Q: What is the target, and what is its binding site like?

A: It is a DUF6431 domain-containing protein from Pseudomonadota. The site is built largely from loops and mixes arginines with aromatic residues.

Q: Here is the target sequence: MRRIVIGITSLEQHIEAVKTHPERYRPRCCPHCGIKVLWRHGHYERKAGRQLEQRSLNPVPICRYRCTGCQRTCSRLPECIAPRRWYDWSVQQEALKQRLKGCSEGLRADCGGPDERTVDRWWQWLKARGEVFEFHLRARFAELGRAAGFDAFWRRVFESMGLARAMAVLDHELSVP

The starting design is a 64-residue minibinder: PTLEEIIAMDEYSGSLALMEMFQAASPARKRRIMAEVDAQNEAGRLPGYQDMIAAMREVLRELQ

A model of the two together, with the target as the first chain:
């Protein structure tokens, strides 16, 4: 199931793409029942996820579709939006990069950034899923080839493609958020 | 929207609606929303929302 539109990496790009090429967000088939006939259904929603910097592009437009078979709705997301997460992938990536450096000076609390318990939860989540994520990412990207161990692998991922792109690729094969 | 309506939405729309509702709510209403979210999560109706739920609890702790 492909819920992420690859190549849309900022909210500015997303807003433009919804306006000019909304068909990019049309699913190929219903993610619930597999039927290929989907009708455009709807309105954009108002909120984006939390970002460190306070430039807001709310409301965020969403192309929604209704399945003619099961009548459920669906939508596809740009890379830059993390579904069902309070913080965008960019915020998560920066916090995890600091953990990889061994630095505790992360995001400033007055910028609305995550506390240490949240970052620890993301770190433990990444470690718990690490072998599966590494397997699928190595299968697609030669530059990840022989980065040995958790730390080296994720440093390479962050340098080469970033967390948002990595999760978009993994969305194709796994139920990643 | 009600929490039931949010749960019925697709994953993108639902998460944005919950975030907007919680951010806009007074501290007292935030506590009520959190209690409803906890109940629905215990009932298994919020699969995939674990990161958002935990972050919302952090917001609430900071208001004490």
């Amino acid at each position: 199931m492909r819920r992420i539109v690859i190549g849309i990496t900022s909210l500015e790009q997303h807003i433009e793409a919804v306006k000019t090429h909304p068909e990019r967000y049309r699913p190929r088939c219903c993610p619930h029942c597999g039927i290929k006939v989907l009708w455009r259904h709807g309105h954009y929603e108002r909120k984006a996820g939390r970002q460190l910097e306070q430039r807001s592009l709310n409301p965020v437009p969403i192309c929604r579709y209704r399945c003619t078979g099961c009548q459920r709705t669906c939508s596809r997301l740009p890379e830059c939006i993390a579904p069902r997460r309070w913080y965008d992938w960019s915020v998560q990536q920066e916090a995890l990069k600091q953990r990889l450096k061994g630095c505790s000076e992360g995001l400033r609390a007055d910028c609305g950034g995550p506390d240490e318990r949240t970052v620890d939860r993301w770190w433990q989540w990444l470690k718990a899923r690490g072998e599966v994520f590494e397997f699928h990412l190595r299968a697609r990207f030669a530059e990840l080839g022989r980065a040995a161990g958790f730390d080296a692998f994720w440093r390479r991922v962050f340098e080469s493609m970033g967390l948002a792109r990595a999760m978009a690729v993994l969305d194709h094969e796994l139920s990643v958020p | 929207p009600t929490l039931e309506e949010i749960i019925a939405m697709d994953e993108y729309s639902g998460s944005l609606a919950l975030m907007e509702m919680f951010q806009a709510a007074s501290p007292a209403r935030k506590r009520r929303i959190m209690a409803e979210v906890d109940a629905q999560n215990e009932a298994g109706r919020l699969p995939g929302y674990q990161d958002m739920i935990a972050a919302m609890r952090e917001v609430l702790r900071e208001l004490q």

How do they fit together?

A: Binder helices 2 and 4 meet around target R84, R85 and W86. All structures and binding effects here are computed, and none has been tested experimentally.

Q: Binder E58, in helix 4, forms a salt bridge with target R121 and a hydrogen bond with T118, but lies near the acidic D115. Is E58Q an upgrade?

A: No, a large predicted downgrade. The mutant has no reliable bound pose. Glutamine keeps the size but drops the charge, suggesting that attraction to the target's arginine outweighs repulsion from its aspartate.

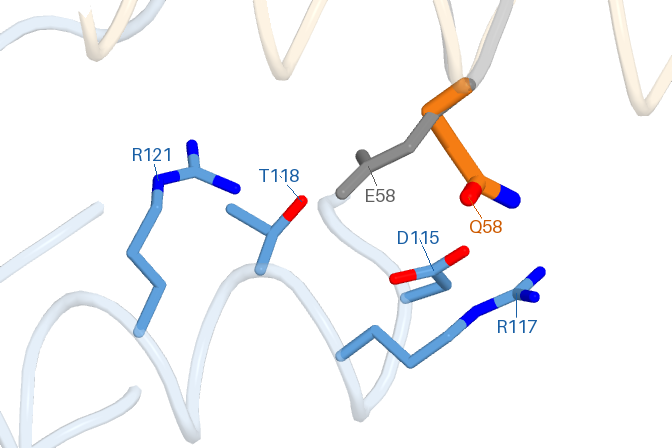
E58Q overlaid on the earlier pose near target D115, T118 and R121, with the old side chain gray, the new one orange and target residues blue. Here and below, any dashes link polar atoms that lie close in one sampled model; the text goes by what most predictions agree on, which may be fewer bonds.

Q: Binder D10, in a loop, rests against target C74 and hydrogen-bonds to S75. Rate D10A as positive, negative, or null for affinity.

A: Strongly negative, the prediction says. The binder's placement becomes uncertain, perhaps because alanine's methyl group cannot supply that hydrogen bond.

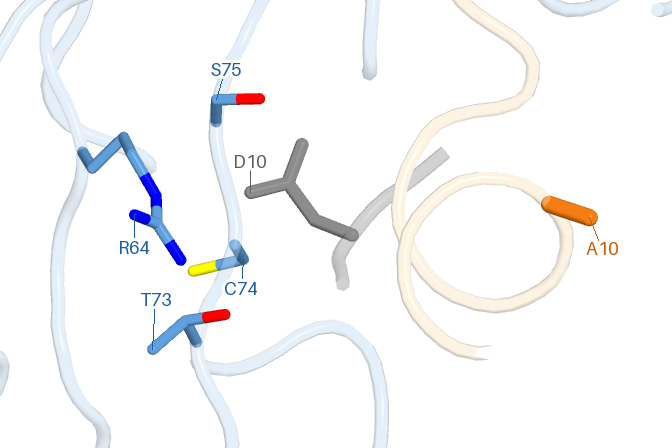
D10A overlaid on the earlier pose near target C74 and S75.

Q: Binder A55, in helix 4, touches target W86. What is your best estimate of whether A55G strengthens, weakens or preserves binding?

A: Strengthens, by this estimate, so it is carried forward. Glycine only grazes target W86 and Y87. Binder E58 gains a hydrogen bond to target Y87, while binder D51 loses a backbone hydrogen bond to target R121. Removing the methyl may let the helix settle differently.

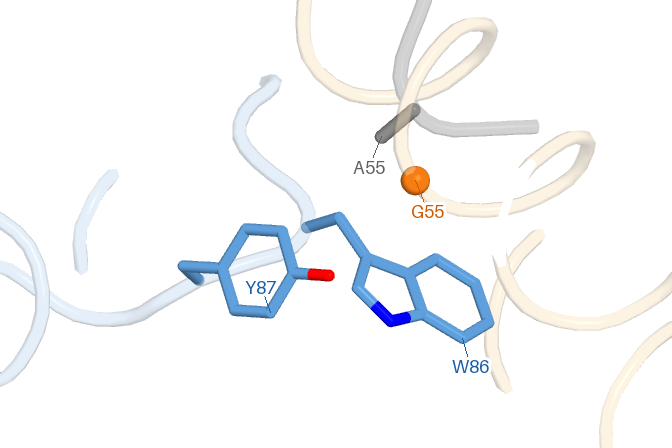
A55G beside target W86 and Y87.

Q: Binder Y12, in helix 2, lies against target R3, L77 and P83. Is Y12D an upgrade?

A: No, more of a predicted sidegrade, so tyrosine stays. In a shifted pose, aspartate hydrogen-bonds to target Y44 and pairs with R46. These gains may offset losses such as binder L16's contact with target I62.

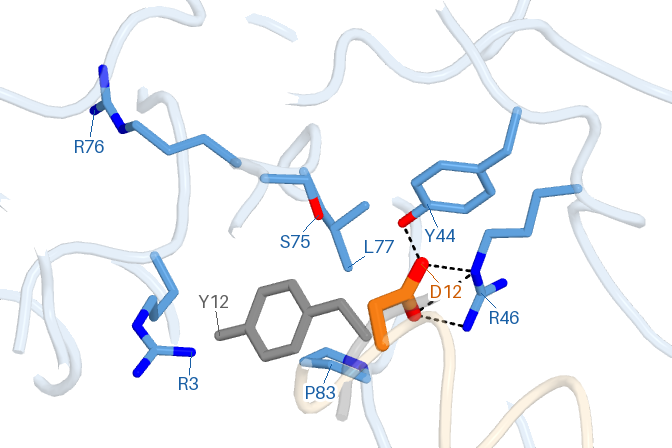
Y12D among target R3, Y44, R46, L77 and P83.

Q: Binder G48, in a loop, only brushes target R84. How would you rate G48Y?

A: Strongly positive for predicted affinity, and it joins the best design so far. Tyrosine also hardly contacts target R84, though binder E58 gains a salt bridge to target R50. The local contacts do not explain the gain; replacing a flexible glycine might steady the loop.

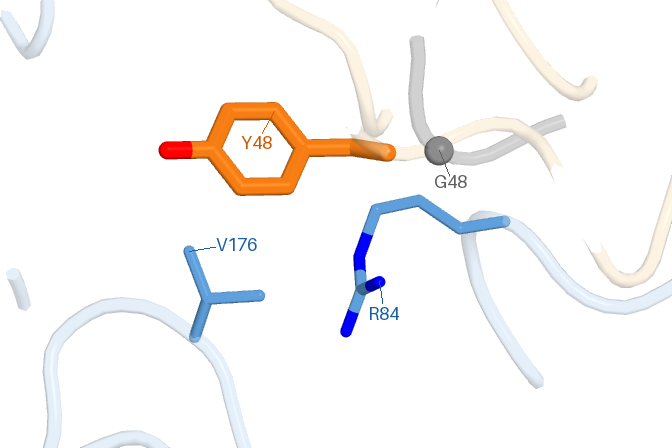
G48Y near target R84 and V176.

Q: Binder M52, in helix 4, nestles against target R84, R85 and W86. Does M52W strengthen, weaken or preserve binding?

A: Weakens it greatly, by this estimate. No dependable pose emerges. A rigid indole probably cannot fit where flexible methionine does.

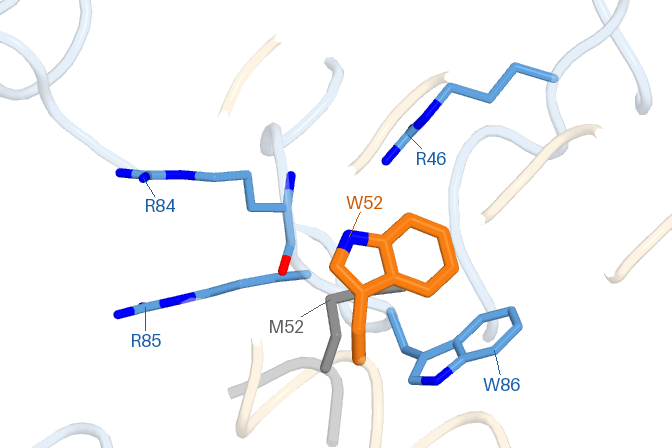
M52W beside target R84, R85 and W86.

Q: Binder E11, in helix 2, leans on target R84. Is E11W an upgrade?

A: No, a steep downgrade in the prediction. Tryptophan adds contacts with target R3 and S175, but binder L16 loses target I62, and binder M52 loses target R85 and W86. The added bulk may disturb more valuable packing.

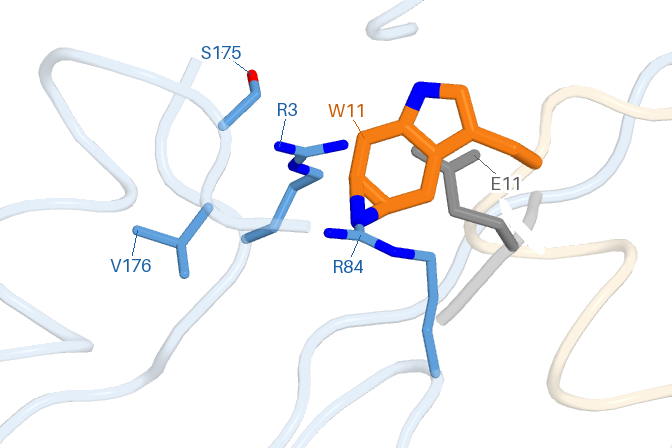
E11W among target R3, R84 and S175.

Q: Binder L16, in helix 2, contacts target I62. Is L16M positive, negative, or null?

A: Very negative, as modeled. Methionine touches target L77 instead. Binder D10 gains a salt bridge to target R3, while binder E58 loses its bridge to target R50. Leucine's branched shape may seat the helix better.

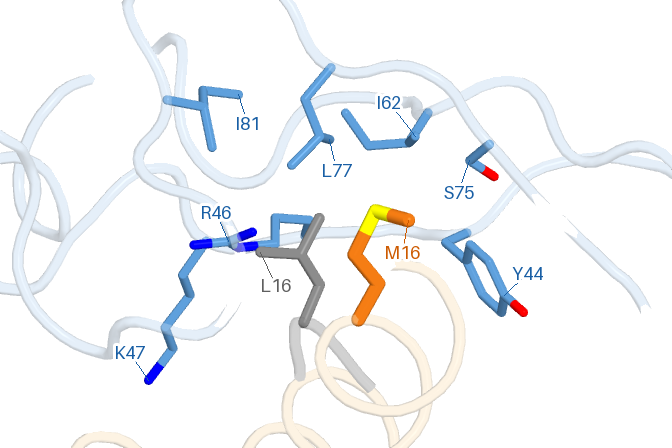
L16M near target I62 and L77.

Q: Binder S13, also in helix 2, scarcely reaches target C74. What is your estimate for S13W?

A: It strengthens predicted binding and is kept. Tryptophan spreads across target M1, R3, P31, H32 and C74, probably burying surface that serine leaves open. The pose shifts, bringing binder M9 against target H32 and letting binder S15 hydrogen-bond to target R84. Binder L16 trades target I62 for P83.

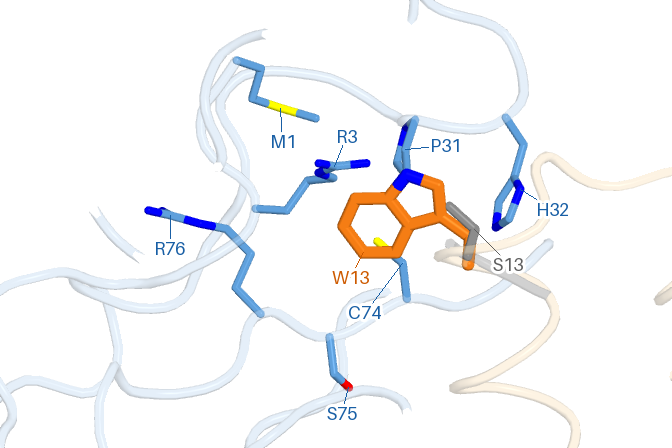
S13W near target M1, R3, P31, H32 and C74, with the old binder overlaid on the new pose.

Q: Binder Q50, in helix 4, makes glancing contact with target R121. Is Q50R an upgrade?

A: No, a major computed downgrade. The new arginine presses against target R121, the pose moves, and binder W13 loses target R3 and P31. Repulsion between the positive charges is a plausible cause.

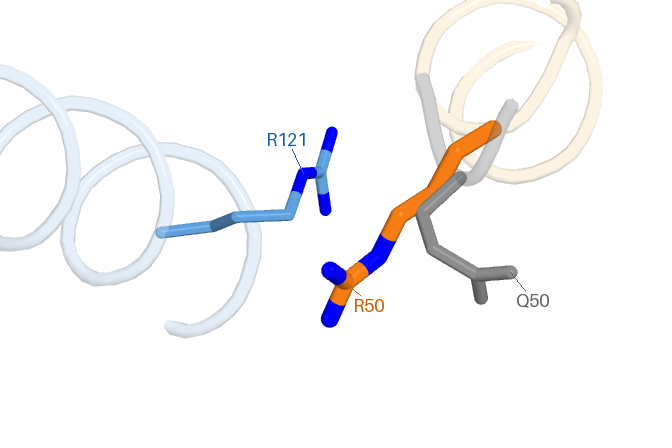
Q50R beside target R121.

Q: Binder E20, in helix 2, touches target Y44 and forms a salt bridge with R64. How does E20F rate for affinity?

A: Sharply negative is the expectation. Phenylalanine finds no lasting partner, and in the altered pose binder W13 slips off target R3 and P31. Losing the charge pair is the likely cost.

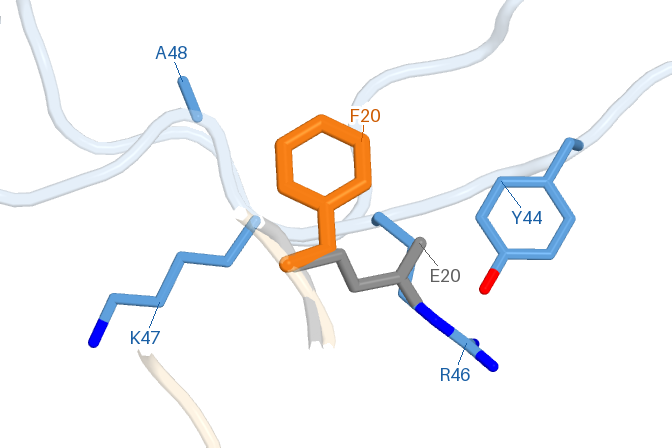
E20F near target Y44 and R46, with the old binder overlaid on the new pose.

Q: Would replacing that same glutamate through E20W strengthen, weaken or preserve binding?

A: Weaken it greatly, by this estimate. Tryptophan does reach target Y44 and P59, but the pose shifts and binder W13 loses the same contacts. Neither aromatic ring appears to substitute for the salt bridge.

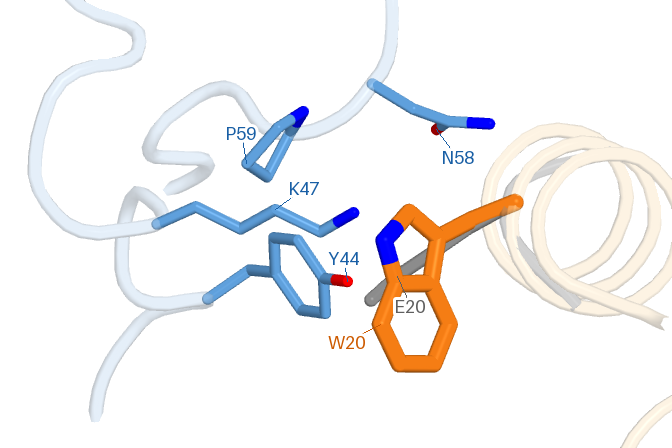
E20W near target Y44 and P59, with the old binder overlaid on the new pose.

Q: In the best design so far, binder E58 pairs with target R50 and hydrogen-bonds to Y87, still near D115. Is E58Q an upgrade here?

A: No, again a large predicted downgrade. Glutamine keeps the bond to target Y87 and adds others to the backbone of G113 and D115, but the salt bridge goes and the pose moves. Charge seems to matter in both settings.

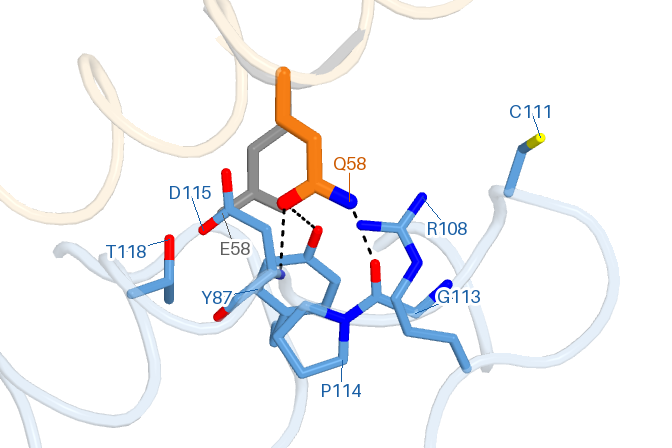
E58Q near target Y87, G113 and D115, with the old binder overlaid on the new pose.

Q: Back to binder Q50, at the fringe of target R121. Rate Q50E.

A: Null, most likely, so glutamine stays. The modeled glutamate also just skims target R121, apparently too loosely to profit from the opposite charge.

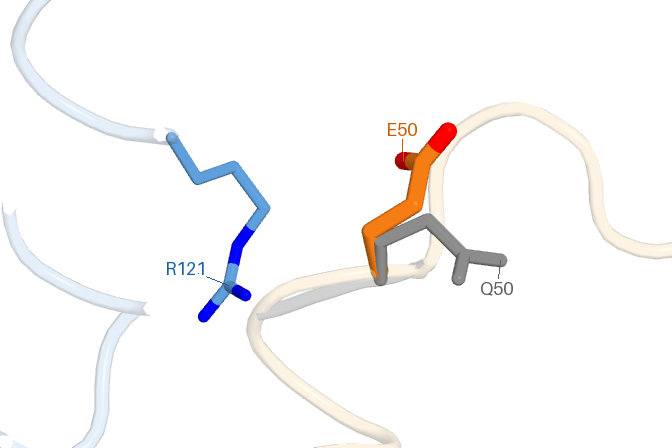
Q50E beside target R121.

Q: Binder D51, in helix 4, forms salt bridges with target R85 and R121 and hydrogen-bonds to W122. What is your estimate for D51N?

A: Much weaker predicted binding. Asparagine still touches target R85 but loses those polar links, and binder W13 loses target H32 and C74. With the shape nearly unchanged, the missing charge is probably responsible.

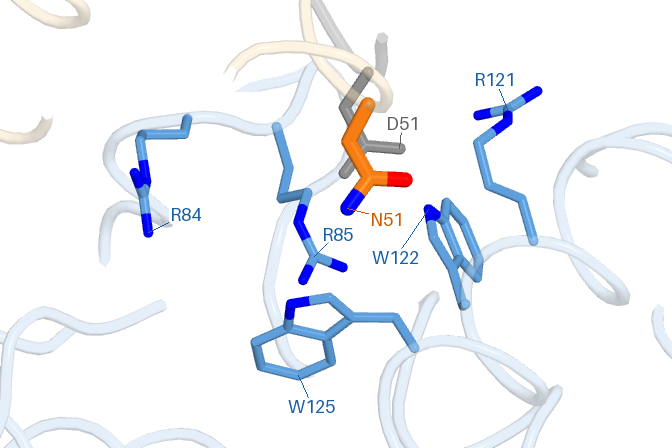
D51N among target R85, R121 and W122.

Q: Binder Y12 now sits against target R3, P83 and R84. Is Y12R an upgrade?

A: No, a severe downgrade as modeled, with no trustworthy pose. The mutation removes a ring and would put positive charge near the target's arginines; either could hurt.

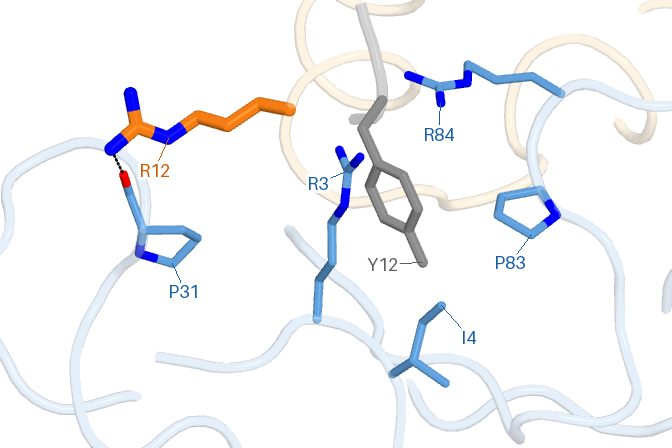
Y12R near target R3, P83 and R84.

Q: And how would you rate Y12E, replacing that same tyrosine?

A: Strongly negative in the prediction, again without a settled pose, so repulsion alone is unlikely to explain this position. Aspartate's neutral result comes with a shifted pose in a design lacking G48Y and S13W. The present arrangement may depend more on the ring.

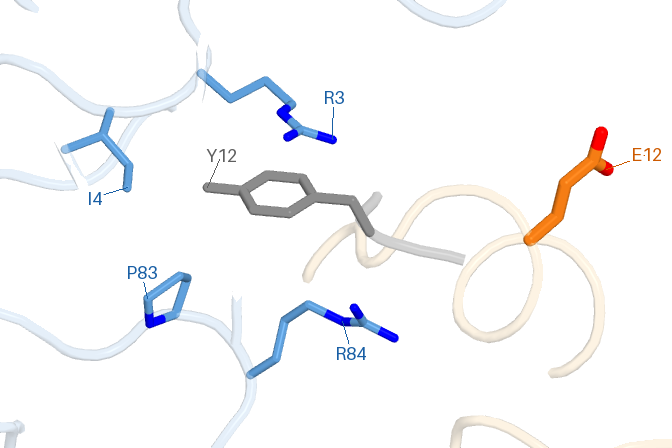
Y12E overlaid on the earlier pose near target R3, P83 and R84.

Q: Which design comes out best overall?

A: The one carrying A55G, G48Y and S13W, with a confidently modeled interface and far better predicted binding than the start: PTLEEIIAMDEYWGSLALMEMFQAASPARKRRIMAEVDAQNEAGRLPYYQDMIAGMREVLRELQ

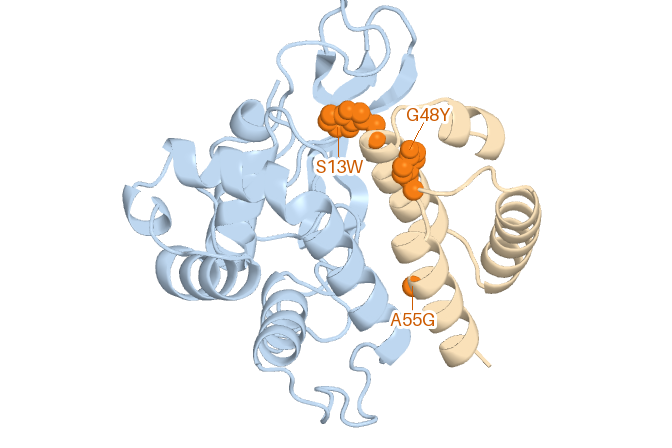
The final complex, with the target pale blue, the binder pale orange and side chains that differ from the start as orange spheres.

Q: So what does this target want from a binder?

A: The predictions favor acidic side chains facing its arginines: binder E20 at target R64, binder D51 at target R85 and R121, and binder E58 at target R50. Binder M19, F22, M52, M56 and V59 form a hydrophobic cradle for target W86, though only M52 is varied here.

Elsewhere on the binder, they favor tryptophan at 13 to cover the patch around target P31 and H32, tyrosine at 12 and 48, leucine at 16 and glycine at 55. They argue against removing those acidic charges or D10's polar group, putting tryptophan at 11 or 52, and placing arginine at 12 or 50, beside the target's own positive charges.